User: My target is HxsD, a His-Xaa-Ser system protein from Vibrio, or possibly one domain of it. Where does my nanobody sit?

Target: MDVNTSPLSFDAKIYSKDALLKASYDLAKYAVFSISMKGSDLLVSIELSSPSTNYHQLCNEFRTVVNDHELRLTIDQQTRAIKETIISAALSEAGVE

Starting nanobody: QVQLQESGGGLVQAGGSLRLSCAASGSIDDFYRVGWYRQAPGKQRELVAVITGAGIDYADSVKGRFTISRDNAKNTVYLQMDSLRPEDTAVYYCNARDFDGGPREYWGQGTQVTVSS

In silico complex, binder last:
């Protein structure tokens, strides 16, 4: 049991995969993030890119960045779903507007 | 410690343009997130534009009118603001985040943008 590499858990009824994915890209220079689902939870496994990186502080920063993206999802009702769909689609297929 | 210094604010008529600059005292390549926020009197600070690993994102109210960019050689982030409206009137703040052994966030002092009709 490697307690320092335990996945972070996010309630899928509250958090979106899009916000987790965006946070993973934002912090990609510090770690590799792997997103999976277990029941009603989204799990994020974090593999640090450097042994000098503080795991708990990175986990906290990841939660902060996830919340930043979720807040933007809820600021503008007209563009909430469209914005996340456009960003997610742009990462996988360009030109979806 | 990294310092951020904004410039380029001022008074401009509606429909006009301004270009804001944010000079960093260190390399902007070290930031995982750089962007611009604004705060109008009596309102909460809001994100205007950001560059991250996920790409570039804009507030809906400025899409198509504002363009964020950066020049890594000059360690400077820009906000080109076109087709300005009175509701763009605010103090604009440069913001950056890095993670060097721990989380760090930097703010500039702000630059006033005033758009008159």
């Amino acid at each position: 049991m490697d307690v320092n590499t335990s996945p972070l858990s996010f309630d899928a009824k509250i958090y979106s995969k899009d916000a987790l994915l965006k946070a993973s890209y934002d912090l990609a220079k510090y770690a590799v993030f792997s997103i999976s689902m277990k029941g009603s939870d989204l799990l994020v496994s974090i593999e640090l890119s450097s042994p000098s990186t503080n795991y708990h502080q990175l986990c906290n920063e990841f939660r902060t960045v996830v919340n930043d993206h979720e807040l933007r999802l809820t600021i503008d009702q007209q563009t909430r779903a469209i914005k996340e769909t456009i960003i997610s689609a742009a990462l996988s297929e360009a030109g979806v507007e | 410690q990294v310092q951020l210094q904004e410039s380029g604010g001022g008074l401009v008529q509606a429909g006009g343009s301004l270009r804001l600059s944010c000079a960093a005292s260190g390399s902007i390549d070290d930031f995982y997130r750089v962007g611009w926020y604004r705060q109008a009197p009596g309102k909460q600070r809001e994100l205007v534009a950001v560059i991250t690993g996920a790409g570039i994102d804009y507030a809906d109210s400025v899409k198509g009118r504002f363009t964020i960019s950066r020049d890594n050689a000059k360690n400077t982030v820009y906000l080109q603001m076109d087709s300005l409206r009175p509701e763009d009137t605010a103090v604009y703040y440069c913001n950056a985040r890095d993670f060097d052994g721990g989380p760090r966030e930097y703010w500039g002092q702000g630059t006033q943008v005033t758009v008159s009709s």

Advisor: On a mostly helical surface, where the target's Y30, L27, L58 and V65 offer nonpolar contact amid acidic D26, E61 and D68 and basic K22, K29 and R72. Numbering is sequential along each chain, not an antibody scheme. All structures and binding effects here come from computation rather than measurement.

User: Does the nanobody mutation F99Q reduce affinity?

Advisor: Yes, predicted affinity falls sharply. In CDR3, F99 lies against the target's Y30, T53, Q57, L58 and E61. With glutamine, no reliable binding mode emerges, suggesting this spot needs a nonpolar side chain.

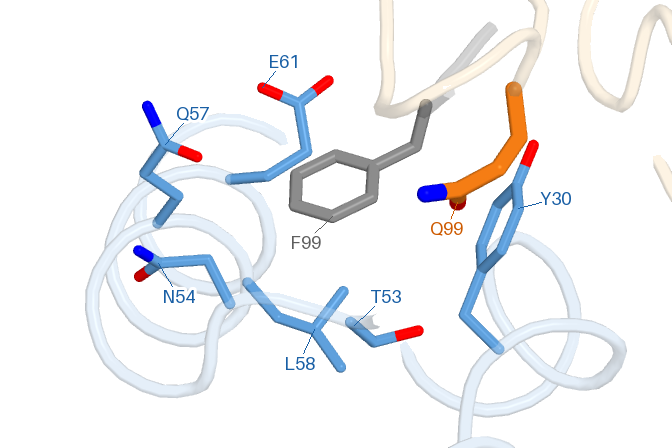
F99Q overlaid on the parent's pose near target Y30, Q57, L58 and E61, with the old side chain gray, the new orange and target residues blue. The close-ups each come from a single predicted structure, whose polar contacts are dashed; the text counts only contacts that most of the models share.

User: Is binding better after F99H with P103H, or not?

Advisor: Not. It's predicted to be much worse, with uncertain placement. Histidine keeps a ring at 99 but is more polar, and the proline touching target Q57 goes too. Either change could be responsible.

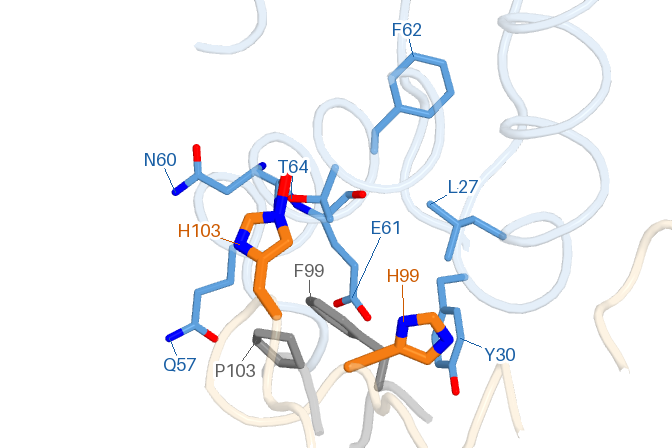
F99H and P103H near target Y30, Q57 and E61.

User: Suppose someone swapped in G53D and R97I. Would that be an upgrade?

Advisor: No, a large predicted downgrade, without a dependable pose. R97I removes a CDR3 salt bridge to target D68, while G53D puts an acid in CDR2 near target D26. Both plausibly hurt.

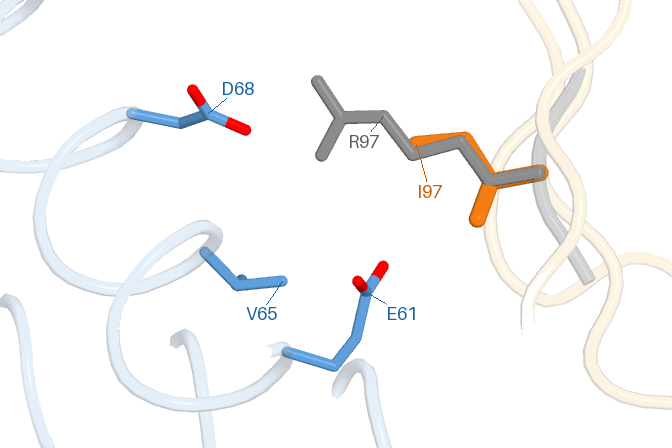
R97I overlaid on the parent's pose near target E61, V65 and D68.

User: Is binding diminished in the D30R mutant?

Advisor: No, predicted binding is about level. This CDR1 aspartate only grazes the target's K29 and Y30. Arginine hydrogen-bonds to both, but through backbone, which may be why reversing the charge matters little. The starting design remains the parent.

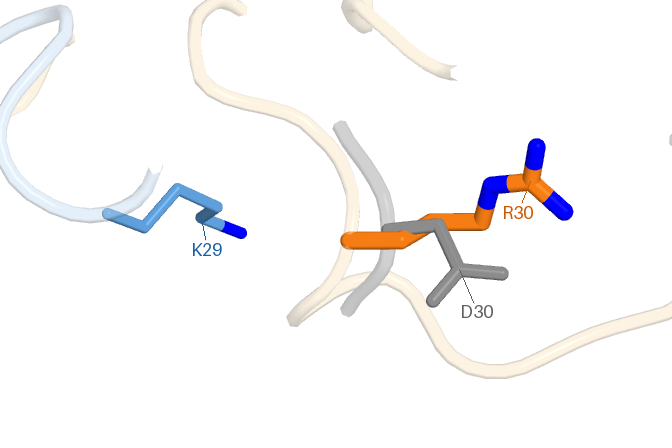
D30R beside target K29.

User: Could Y32V boost affinity?

Advisor: No, it is predicted to reduce binding. In CDR1, Y32 nestles against the target's D26, L27, Y30, E61 and V65 and hydrogen-bonds to E61. Valine has neither the reach nor the hydroxyl, and the mutant's position is unresolved.

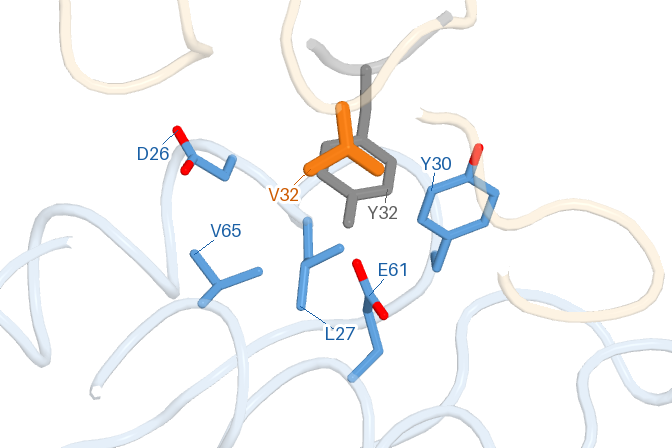
Y32V among target D26, L27, Y30, E61 and V65.

User: Does T52K lower affinity?

Advisor: Yes, the prediction is lower. T52, in CDR2, touches and hydrogen-bonds to target D26. Lysine might seem a natural partner for that acid, but no convincing pose results, so positive charge alone seems insufficient.

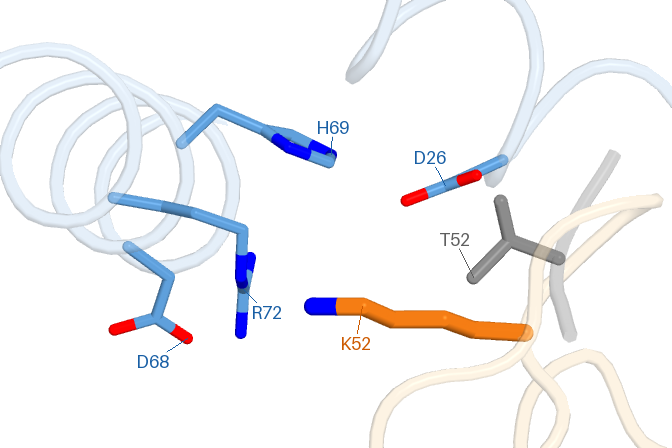
T52K near target D26, D68 and R72.

User: Does binding improve after F99I, or not?

Advisor: It improves greatly in the model. Isoleucine keeps the backbone hydrogen bond to target Y30 and the packing with Y30, Q57, L58 and E61, giving up T53. The nanobody's D98 now hydrogen-bonds to Y30, D100 rests against Y30, and Y32 reaches target K29, though P103 leaves Q57. A smaller nonpolar side chain may let the loop settle closer. This mutant becomes the parent.

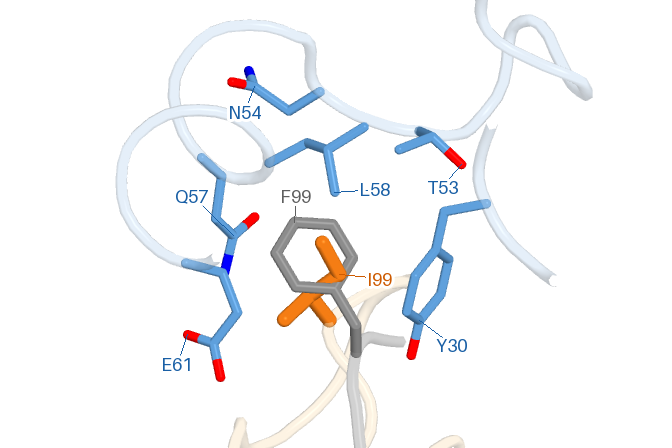
F99I among target Y30, Q57, L58 and E61.

User: Say T52R and A54S go in together. Is that an upgrade?

Advisor: Yes, a predicted upgrade. R52 forms salt bridges with target D26 and D68, despite nearby R72; its forked tip may span them better than lysine's. S54 keeps alanine's contact with target K22 and backbone bond to D26, adding another hydrogen bond to D26. G53 gains a backbone bond there too, while Y32 loses K29. The credit can't be divided, and both mutations join F99I in the parent.

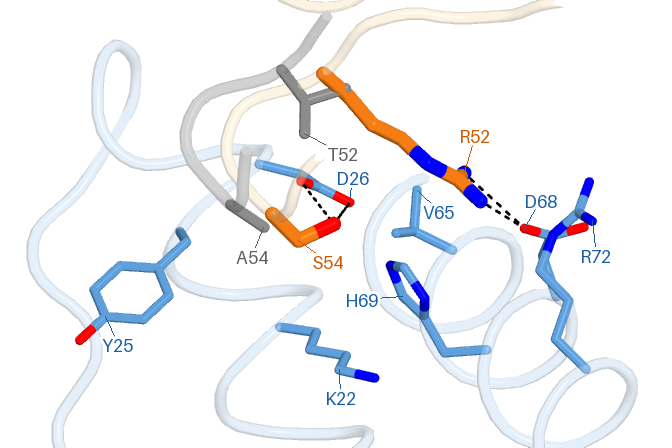
T52R and A54S near target K22, D26, D68 and R72.

User: Is binding diminished with R52A?

Advisor: Yes, heavily, according to the prediction. Alanine loses both salt bridges and scarcely reaches target D26. As a lone change, it indicates that this parent depends on the arginine.

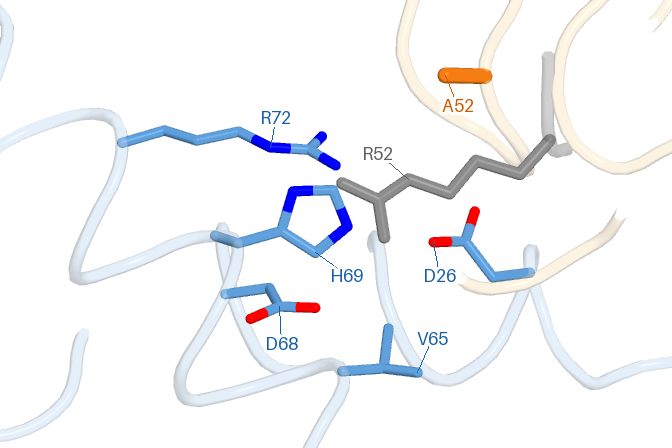
R52A near target D26, D68 and R72.

User: Could I99F with D100G strengthen binding?

Advisor: No, the pair is expected to weaken it. Phenylalanine regains target T53, but glycine gives up D100's packing with Y30 and T53 and its hydrogen bond to T53. D98's bond to Y30 disappears as well. The ring may crowd the loop, or glycine may loosen it.

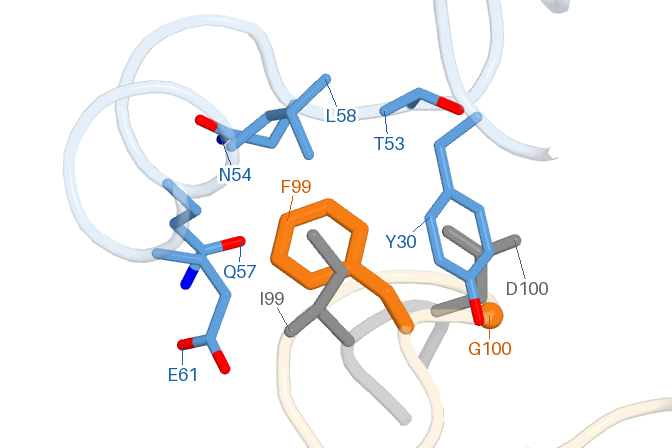
I99F and D100G near target Y30, T53 and Q57, with the parent overlaid on the new pose.

User: Do Y58N and D98P reduce affinity?

Advisor: Yes, the expected drop is large. Nanobody position 58 has no lasting target contact either way, whereas proline removes D98's hydrogen bond to target Y30. The nanobody shifts: G101 gains a backbone bond to Q57, but D30 loses its bond to K29 and D100 loses its Y30 packing and T53 bond. Proline may distort CDR3, though Y58N could contribute.

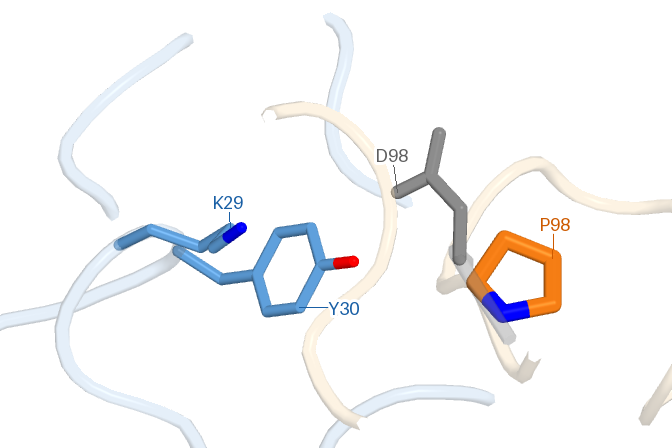
D98P near target K29 and Y30.

User: Is binding any better after Y32D with G53A?

Advisor: No, it's modelled as far worse, with no settled pose. Aspartate replaces the ring contacting target L27, Y30 and V65 and brings negative charge toward E61. Alanine may also crowd the turn where G53's backbone bonds to D26.

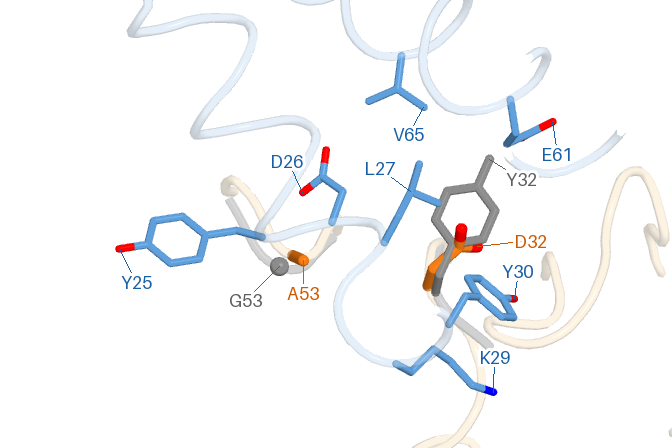
Y32D and G53A overlaid on the parent's pose near target D26, Y30 and E61.

User: Suppose someone tried D29E and R52N. An upgrade?

Advisor: No, a steep computed downgrade. Either acid at nanobody position 29 merely brushes target K29. Asparagine still touches D26 but forms neither salt bridge, which, given R52A, is the likelier cause.

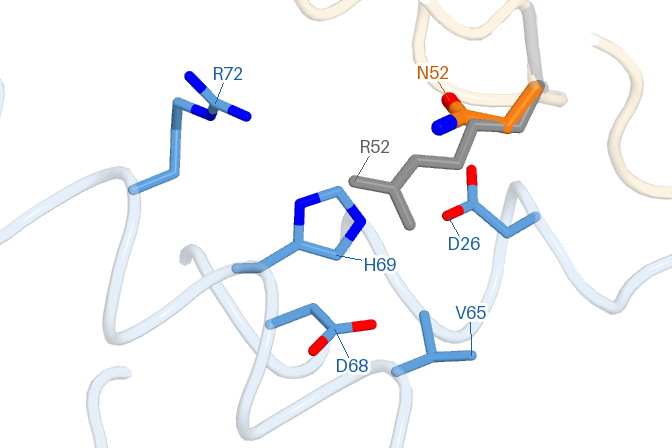
R52N near target D26, D68 and R72.

User: Is binding diminished in the mutant with Y32M and D100F?

Advisor: Yes, predicted binding is greatly diminished, and the placement is doubtful. Methionine can't make tyrosine's hydrogen bond to target E61, nor phenylalanine aspartate's bond to T53. Nonpolar bulk apparently doesn't compensate, though the effects aren't separable.

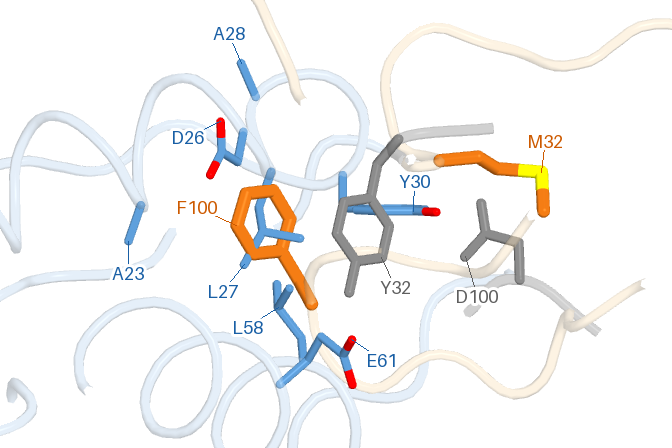
Y32M and D100F overlaid on the parent's pose near target L27, Y30 and E61.

User: Could Y32D with S54T boost binding?

Advisor: No, computed binding falls severely, and no trustworthy pose appears. Aspartate again removes the tyrosine's packing and faces target E61 with like charge. Threonine retains a hydroxyl that might serve D26, so this says little against S54T itself.

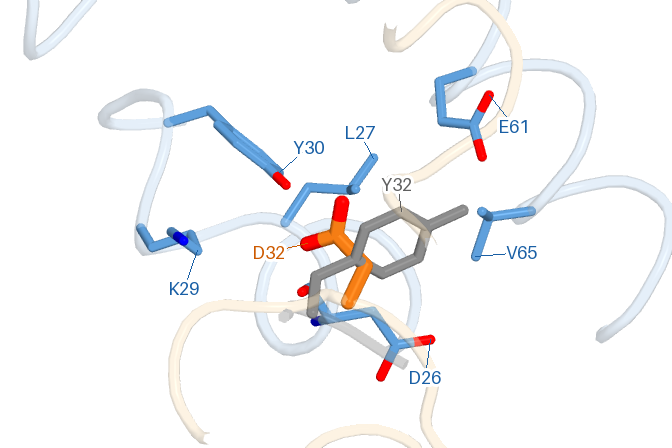
Y32D overlaid on the parent's pose near target L27, Y30, E61 and V65.

User: Do F31L and S54Y reduce affinity?

Advisor: Yes, greatly, in the prediction. Nanobody residue 31 only skims target K29 before and after. Y54 keeps the K22 contact and backbone bond to D26 but loses serine's extra hydrogen bond. That alone hardly explains so large a drop; tyrosine's bulk or a reshaped CDR1 may contribute.

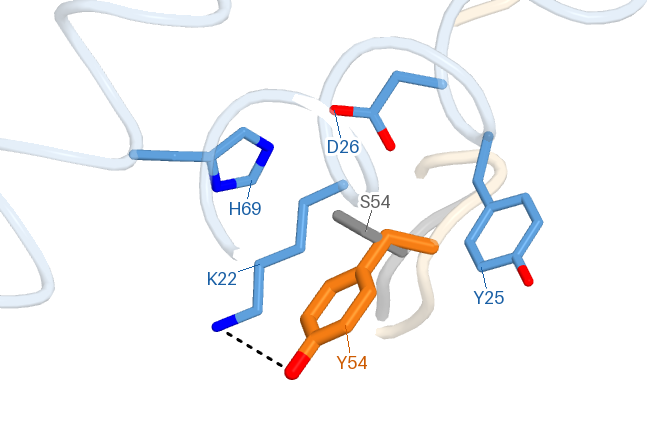
S54Y near target K22, Y25 and D26.

User: Which design comes out best overall?

Advisor: The one carrying T52R, A54S and F99I. It is predicted to bind far better than the start, with a confidently modelled interface.

Final nanobody: QVQLQESGGGLVQAGGSLRLSCAASGSIDDFYRVGWYRQAPGKQRELVAVIRGSGIDYADSVKGRFTISRDNAKNTVYLQMDSLRPEDTAVYYCNARDIDGGPREYWGQGTQVTVSS

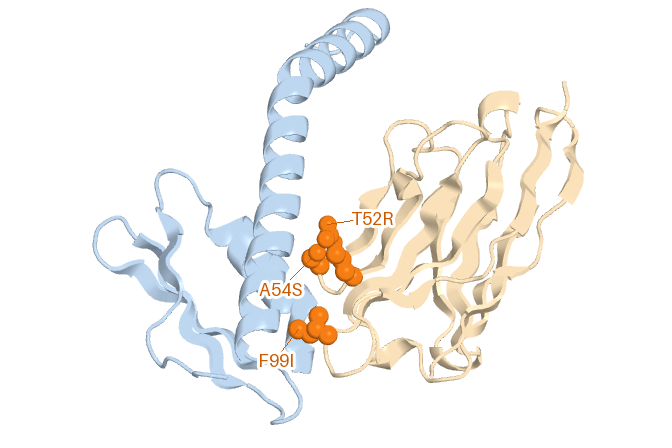
The final complex, with the target pale blue, the nanobody pale orange and side chains that differ from the start as orange spheres.

User: So what does this target want from a binder?

Advisor: The predictions favor nonpolar packing around the target's Y30, flanked by partners for its acids. On the nanobody, that means isoleucine at 99 against Y30 and L58, and tyrosine at 32 covering L27 and V65 while bonding to E61. Arginine at 52 bridges D26 and D68, and R97 and R104 pair with E61. With less isolated evidence, they favor small G53 and S54 beside D26, and aspartates at 98 and 100 bonding to Y30 and T53.

They disfavor polar residues at 99, replacing Y32, and lysine or short neutral side chains in place of R52. Judging from paired mutations only, bulk at 53 or 54 and proline at 98 are also best avoided.